Client: Which surface of the target does the binder cover?

Consultant: A patch of helices and adjoining loops on a PTS EIIB type-2 domain-containing protein from Aeromicrobium, including an acidic stretch near the C-terminus. The binder is an antibody Fv. All structures and effects here are computed by comparing predicted interfaces, and none is measured.

Client: These are the sequences, numbered sequentially along each chain.

Target: MNEKLLVVCGTGMGSSMILKMMVDQVVGAQKLPFDVSSDLASGARSSGADVIVAGLDLAPTLTNVPATVIGIKNILDKAEIASALEEYLASKSDGED

Starting Fv: VH: QVQLQQSGAELVKPGASVKLSCKASGYTFTDDPIYWVKQRPGQGLEWIGEIYPDKGDTNFNEKFKSKATLTVDKSSSTAYMQLSSLTSEDSAVYYCTRGYAMKYWGQGTLVTVSA VL: DIQMTQSPASLSVSVGETVTITCRASENIGKSLAWYQQKQGKSPQLLVYAASKLKDGVPSRFSGSGSGTQYSLKINSLQSEDFGSYYCQHSAELPYTFGGGTKLEIK

The two are predicted to dock like this:
Amino acid sequence: MNEKLLVVCGTGMGSSMILKMMVDQVVGAQKLPFDVSSDLASGARSSGADVIVAGLDLAPTLTNVPATVIGIKNILDKAEIASALEEYLASKSDGED
Amino acid sequence: QVQLQQSGAELVKPGASVKLSCKASGYTFTDDPIYWVKQRPGQGLEWIGEIYPDKGDTNFNEKFKSKATLTVDKSSSTAYMQLSSLTSEDSAVYYCTRGYAMKYWGQGTLVTVSA
Amino acid sequence: DIQMTQSPASLSVSVGETVTITCRASENIGKSLAWYQQKQGKSPQLLVYAASKLKDGVPSRFSGSGSGTQYSLKINSLQSEDFGSYYCQHSAELPYTFGGGTKLEIK
């Protein structure tokens, strides 16, 4: 079943829209099992997301959310984004017998 | 107790097709993709492709896209790979793995293509 | 496709020595690199994923490192059970290619 992925954006434009676009490209190219949406940080707690992706300026501020929070250092680096999503997916199977 | 049990060795003629099976147990079959990997004798590993059992979505290495067909049977938790138009280059051991870091591997199925 | 150049192709070493195997990616793969060990006649087994994370149960004498395009697997104080073949693999984009392998022989 697809994981709910929320891209958290800042109140300005630019880098937050780029991050959403890059996440969409990574997910689409590999057909990763994510339903991708975006919202402001204020909507993150109530979003029902399984995983939240944000730039390093916002990720540390997303405390006490019921989701795994992934910070992205270079939002133009698709390899960093792909690595983070793959590590998340791999960690779901850790500890199975 | 995660296990991937593969079907037995195959000896086939050039030009034929073969269908290999991979039965998964010990986890929820639809949670992760199944990857397929080729290893020719004395050579390295090649990723063939993957299938997501829930919806049947596939991704392929372009090298194998016309060679391999991937399917699943969710009711039996079994993945299949059909290899078509076999040549001697297809003689190899074929592995199935549970995806995302390939933590679990089947035992492999030897396919030998011989005139 | 992203090419993985693995070196050395083979290596003969004694028990107790330290071994380093390298992989170079033709383009940035971030942390999306895994290392596998394959003993003669067996399926490959995962050692390291995400470039540096040891799979549970793998001895701590194994370690992975690297980022970007350069990666290494290090085996400290080699044991007799460590001989076999080692492969890197990236998963940064399709297809998920392997390195050519390193055959590790114990003197």

Where do they meet?

Consultant: Heavy CDR-H2 lies against target Gln30, Lys31 and Pro33, while CDR-H3 reaches Pro33, Leu89, Ala90, Asp94 and Glu96. Light CDR-L1 and CDR-L2 cover the helix bearing Ser83, Glu86 and Glu87, and CDR-L3 meets Gln30 and Glu86.

Client: What does heavy Ala101Pro do?

Consultant: It is computed to be favorable and becomes the incumbent. This CDR-H3 residue trades a faint contact with target Ala90 for one with Glu86. Some contacts disappear, including heavy Tyr100 against target Pro33, so contacts do not explain the gain. Proline may stiffen the loop in a useful shape.

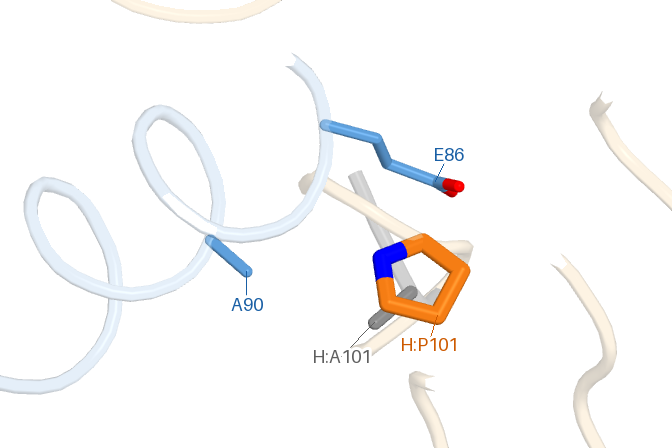
Heavy Ala101Pro near target Glu86 and Ala90, with the old side chain gray, the new one orange and target residues blue. Throughout, dashed lines are the polar contacts of just the one model drawn; the text follows the consensus of the predictions, so the two can differ.

Client: And heavy Tyr52Gln, in CDR-H2?

Consultant: The predicted effect is negative, so the incumbent stays. Tyrosine rests on target Pro33, whereas glutamine only grazes Pro33 and Lys31. An aromatic ring suits proline's nonpolar surface, and nothing appears to replace that contact in this mutant.

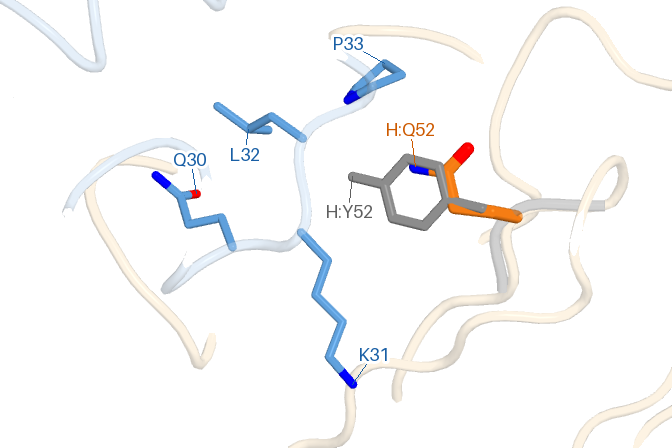
Heavy Tyr52Gln with target Gln30, Lys31, Leu32 and Pro33.

Client: What about light Tyr96Arg, in CDR-L3?

Consultant: It is expected to reduce affinity and is dropped. Tyrosine hydrogen-bonds to target Gln30, and arginine bonds to that residue's backbone. The binder shifts, and heavy Thr58 and Asn59 lose their hydrogen bonds to target Lys31 and Gln30. New contacts, such as heavy Val2 against target Glu96, apparently do not compensate.

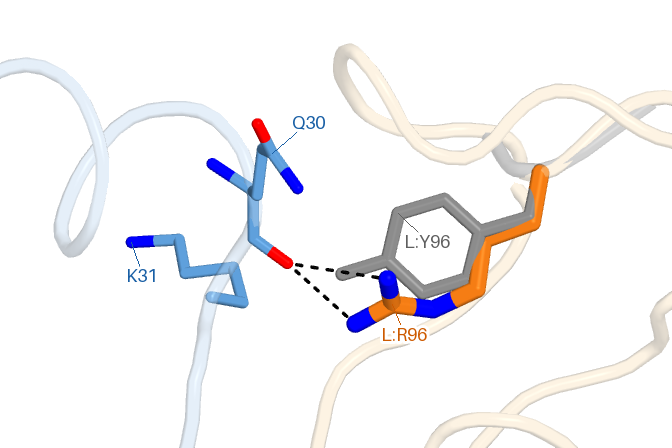
Light Tyr96Arg with target Gln30 and Lys31, the old binder laid onto the new pose.

Client: How does light Ala92Phe fare?

Consultant: It is computed to be strongly unfavorable, and alanine stays. That small CDR-L3 side chain just brushes target Gln30 and Ala82. With phenylalanine, no reliable binding arrangement emerges, perhaps because the ring has no room.

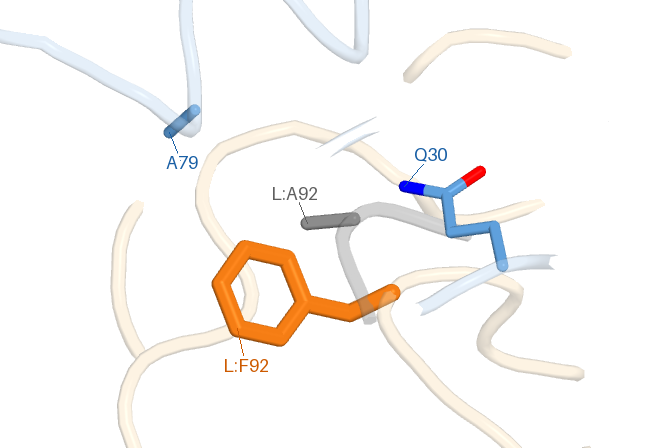
Light Ala92Phe near target Gln30 and Ala79.

Client: And light Asp56Leu, in CDR-L2?

Consultant: The predicted effect is neutral, so it is not adopted. Aspartate has no persistent partner, while leucine lies against target Asp97. Heavy Lys103 switches its salt bridge from target Asp94 to Glu96, and heavy Asp31 comes near the like-charged Asp94. These changes may roughly cancel.

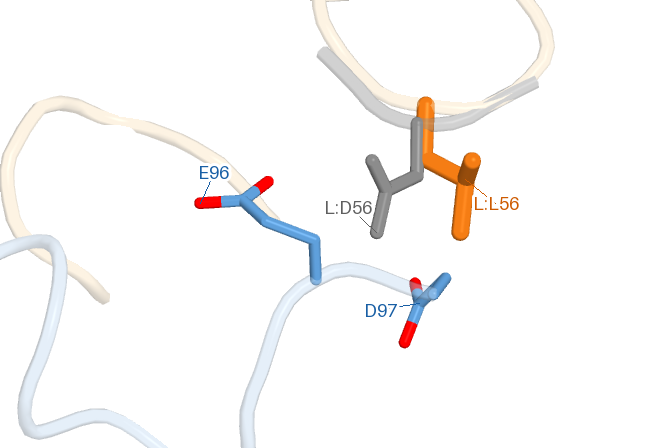
Light Asp56Leu with target Glu96 and Asp97.

Client: What happens with heavy Lys55Leu?

Consultant: It is expected to reduce affinity sharply and is discarded. The CDR-H2 lysine only skims target Asn2, yet the leucine mutant has no dependable pose. So slight a contact does not explain the loss.

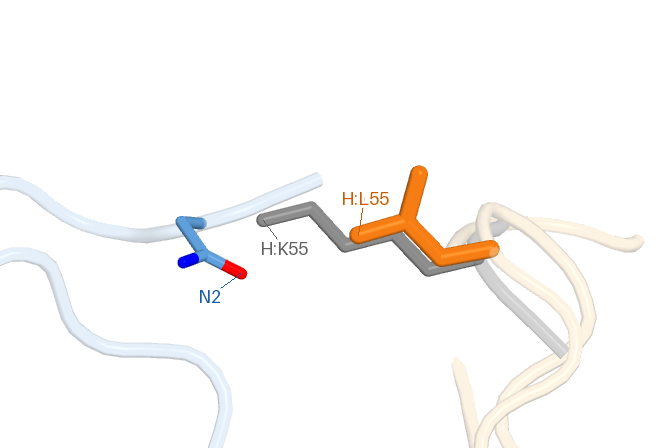
Heavy Lys55Leu near target Asn2, the mutant laid onto the earlier design's pose.

Client: And light Lys31Arg, in CDR-L1?

Consultant: The predicted effect is positive, making this mutant the incumbent. The backbone hydrogen bond to target Ser83 persists, and arginine adds a salt bridge to Glu87, which lysine makes in the starting design but not after heavy Ala101Pro. Arginine's longer reach and broad charged tip probably engage the carboxylate more readily.

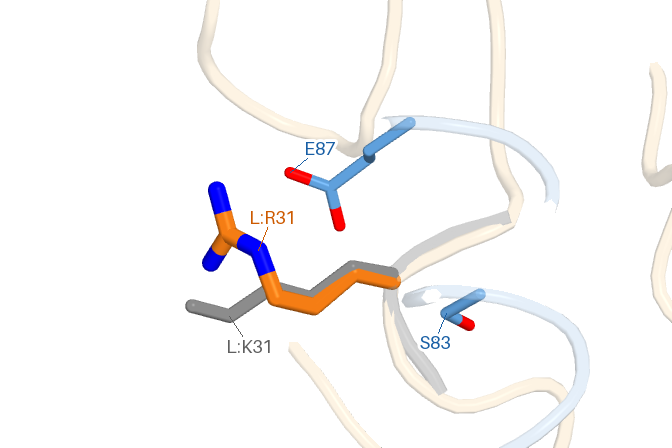
Light Lys31Arg with target Ser83 and Glu87.

Client: What about heavy Tyr52Gln + light Arg31Ala + light Asp56Leu?

Consultant: Together they are computed to be unfavorable, and none is kept. Heavy Gln52 merely grazes target Met1, Asn2 and Pro33. Light Ala31 gives up the bonds to Ser83 and Glu87, while light Leu56 settles against Asp94. The binder moves, gaining a backbone bond to target Met1 and a salt bridge to Lys92 but losing the heavy Thr58 and Asn59 bonds. No single substitution can be blamed.

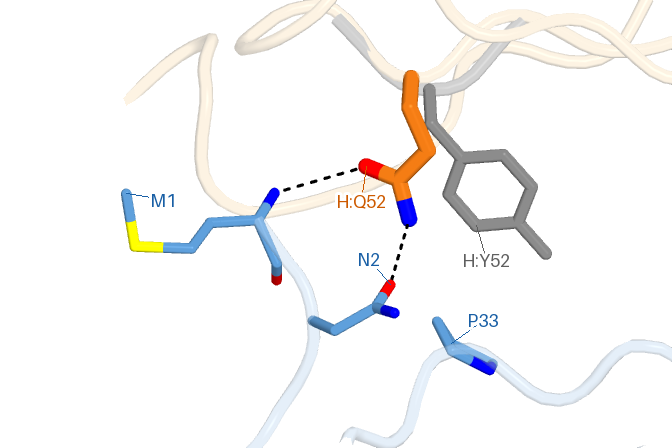
Heavy Tyr52Gln with target Met1, Asn2 and Pro33, the old binder laid onto the new pose.

Client: How does light Tyr96Arg do now that light Arg31 is present?

Consultant: The predicted effect is strongly negative, so the incumbent holds. Arginine again replaces tyrosine's bond to target Gln30 with one to its backbone, and the binder shifts. CDR-H1 picks up target Met1 and Lys92, but heavy Thr58 and Asn59 lose their bonds and heavy Tyr100 leaves target Ala90. The move seems to cost more than it returns.

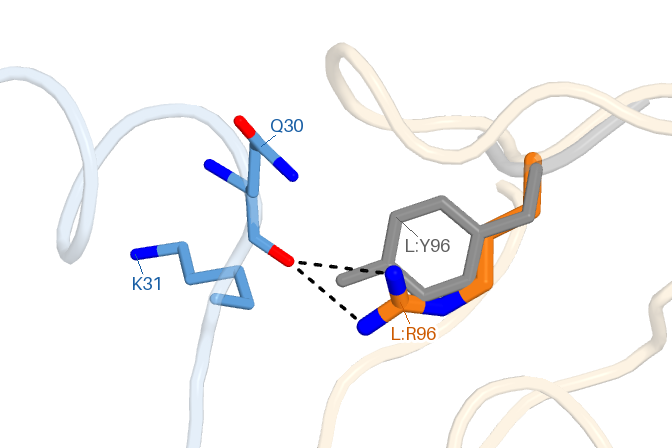
Light Tyr96Arg with target Gln30 and Lys31, the old binder laid onto the new pose.

Client: And light Gly30Ile, in CDR-L1?

Consultant: This mutant is computed to be strongly unfavorable and is set aside. Glycine lies in faint contact with target Ala79 and Ser83, while isoleucine presses against Ala79 and Ala82. Those are suitable nonpolar partners, but the binder is displaced and the heavy Thr58 and Asn59 bonds break. The incumbent's pose may lack space for a side chain here.

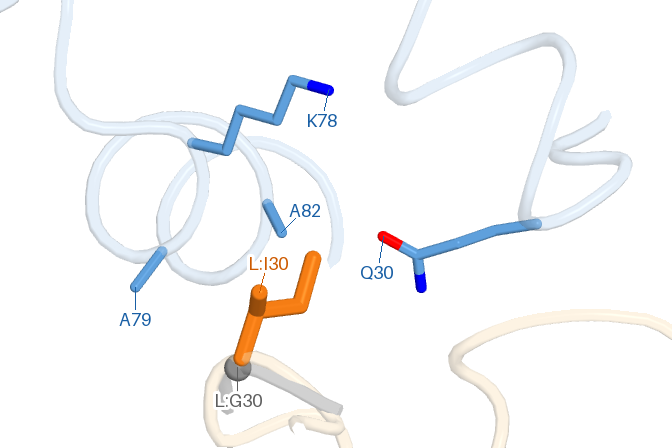
Light Gly30Ile with target Gln30, Lys78, Ala79 and Ala82, the old binder laid onto the new pose.

Client: What does heavy Tyr52Gln do alone on the present incumbent?

Consultant: It is expected to leave affinity about the same, and tyrosine stays. Glutamine again only brushes target Lys31 and Pro33, but this time heavy Tyr100 gains contact with Pro33, possibly standing in for the lost ring.

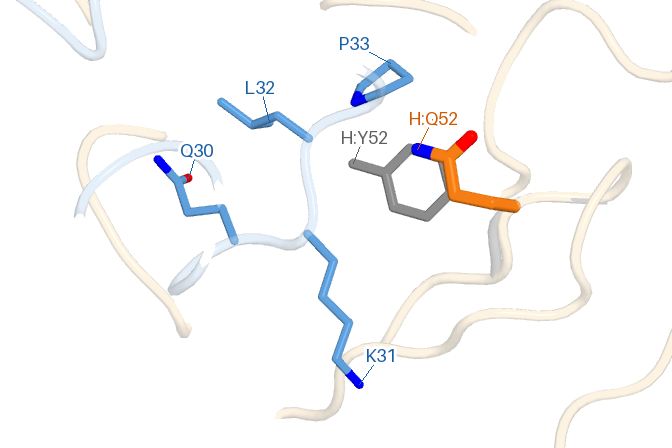
Heavy Tyr52Gln with target Gln30, Lys31, Leu32 and Pro33.

Client: And light Gly30Asp?

Consultant: The predicted effect is strongly negative, and the incumbent remains. Glycine's close approach to target Ala79 and Ser83 gives way to no trustworthy pose. Crowding would fit both this and the isoleucine result, and nearby target Asp77 and Glu80 could also repel a carboxylate.

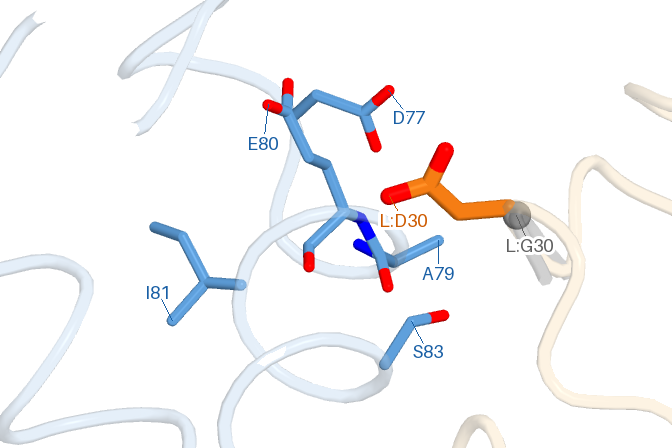
Light Gly30Asp near target Asp77, Ala79, Glu80, Ile81 and Ser83, the mutant laid onto the earlier design's pose.

Client: What about heavy Tyr52Arg + light Arg31Gly + light Tyr96Arg?

Consultant: The set is expected to reduce affinity and is not retained. Heavy Arg52 exchanges packing on target Pro33 for a hydrogen bond to Asn2, light Arg96 bonds to the Gln30 backbone, and light Gly31 loses both Ser83 and Glu87. The binder shifts, gaining target Met1 and losing the heavy Thr58 and Asn59 bonds. Weaker CDR-L1 contact may contribute, but the effects cannot be separated.

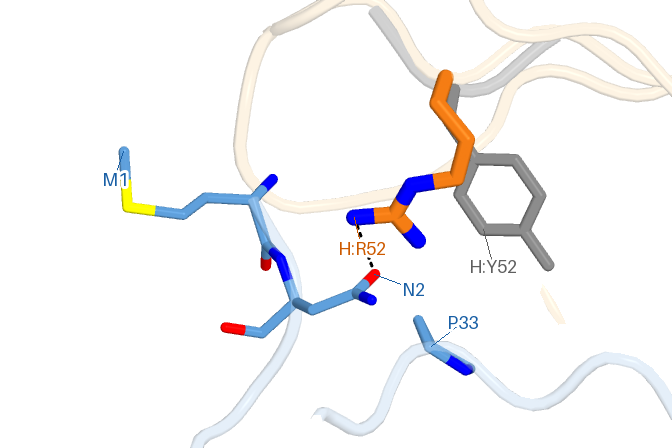
Heavy Tyr52Arg with target Met1, Asn2 and Pro33, the old binder laid onto the new pose.

Client: And heavy Tyr104Phe, in CDR-H3?

Consultant: It is computed to be neutral, so the incumbent is unchanged. Tyrosine has no lasting contact, whereas phenylalanine leans on target Glu96, and heavy Lys103 gains a bond to the Ser93 backbone. Contacts with this polar tail, which is probably mobile, may count for little.

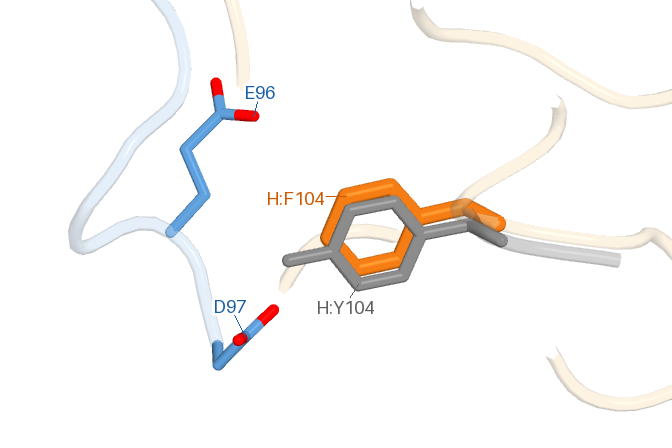
Heavy Tyr104Phe with target Glu96 and Asp97.

Client: How about heavy Arg98Gly?

Consultant: The predicted effect is negative, and arginine stays. In the incumbent it only grazes target Ser93, and glycine has no steady contact, which explains little. Arginine may support CDR-H3 or complement the acidic tail, where it pairs with Glu96 in the starting design.

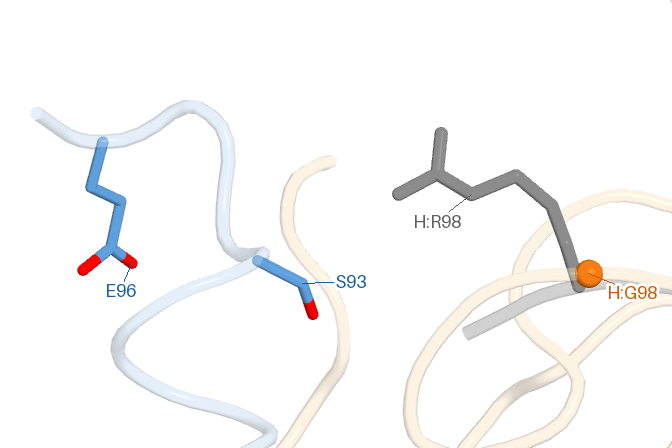
Heavy Arg98Gly near target Ser93 and Glu96.

Client: And heavy Tyr52Gln + light Gly30Ile + light Tyr96Arg?

Consultant: This combination is expected to enhance affinity and becomes the incumbent. Heavy Gln52 leaves target Pro33 to hydrogen-bond with Asn2, light Ile30 nestles against Lys78, Ala79 and Ala82, and light Arg96 bonds to the Gln30 backbone. The binder shifts and again loses the heavy Thr58 and Asn59 bonds, but heavy Val2, Thr30 and Tyr100 gain contacts with target Glu96, Met1 and Glu86, respectively. None of the substitutions helps alone, so they probably suit the shifted pose jointly.

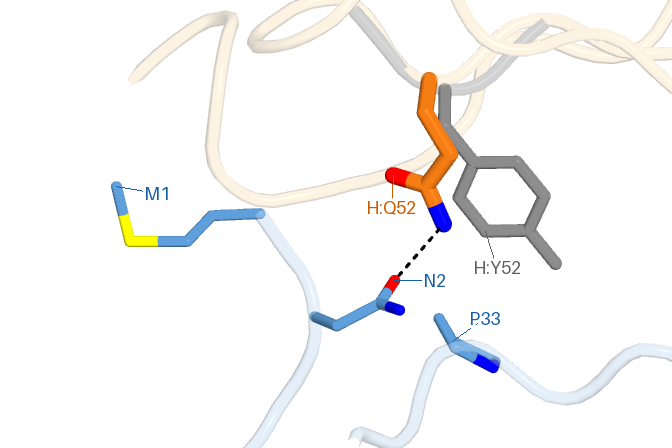
Heavy Tyr52Gln with target Met1, Asn2 and Pro33, the old binder laid onto the new pose.

Client: Which design is best overall?

Consultant: That one, carrying heavy Tyr52Gln + heavy Ala101Pro + light Gly30Ile + light Lys31Arg + light Tyr96Arg. Its interface is confidently modelled, and its predicted binding is far better than the starting design's.

Final Fv: VH: QVQLQQSGAELVKPGASVKLSCKASGYTFTDDPIYWVKQRPGQGLEWIGEIQPDKGDTNFNEKFKSKATLTVDKSSSTAYMQLSSLTSEDSAVYYCTRGYPMKYWGQGTLVTVSA VL: DIQMTQSPASLSVSVGETVTITCRASENIIRSLAWYQQKQGKSPQLLVYAASKLKDGVPSRFSGSGSGTQYSLKINSLQSEDFGSYYCQHSAELPRTFGGGTKLEIK

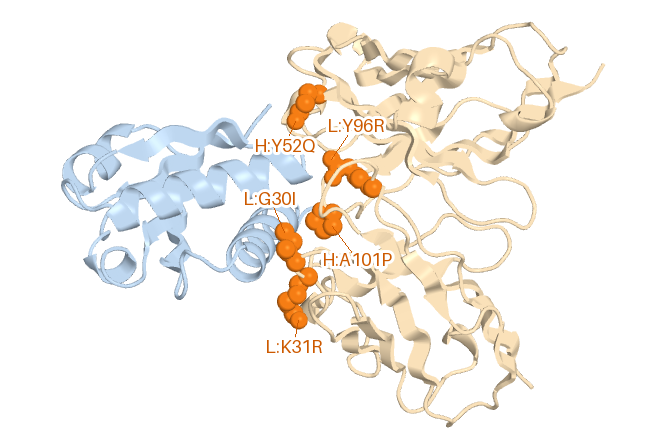
The whole final complex, with the target pale blue, the binder pale orange and side chains that differ from the start as orange spheres.

Client: So what does this target want from a binder?

Consultant: The predictions favor positive charge facing its acidic residues: heavy Arg98 at Glu96, heavy Lys103 at Asp94 and light Lys53 at Glu87. Heavy Asp32 answers target Lys92. Nonpolar surfaces suit the helical alanines, with light Ile30 on Ala79 and Ala82, and heavy Pro101 and light Tyr49 on Ala90. Arginine is favored at light 31, although it ends up against Ala79 rather than paired with Glu87.

Hydrogen-bonding groups complete the fit: heavy Tyr100 and light Ser32 at target Glu86, light Arg96 at the Gln30 backbone, heavy Gln52 at Asn2 and the heavy Thr30 backbone at Met1.

The predictions disfavor a bulky ring at light 92, aspartate at light 30, leucine at heavy 55 and glycine at heavy 98. Light Ile30 and Arg96 are each disfavored alone, and are favored here only together, alongside heavy Gln52.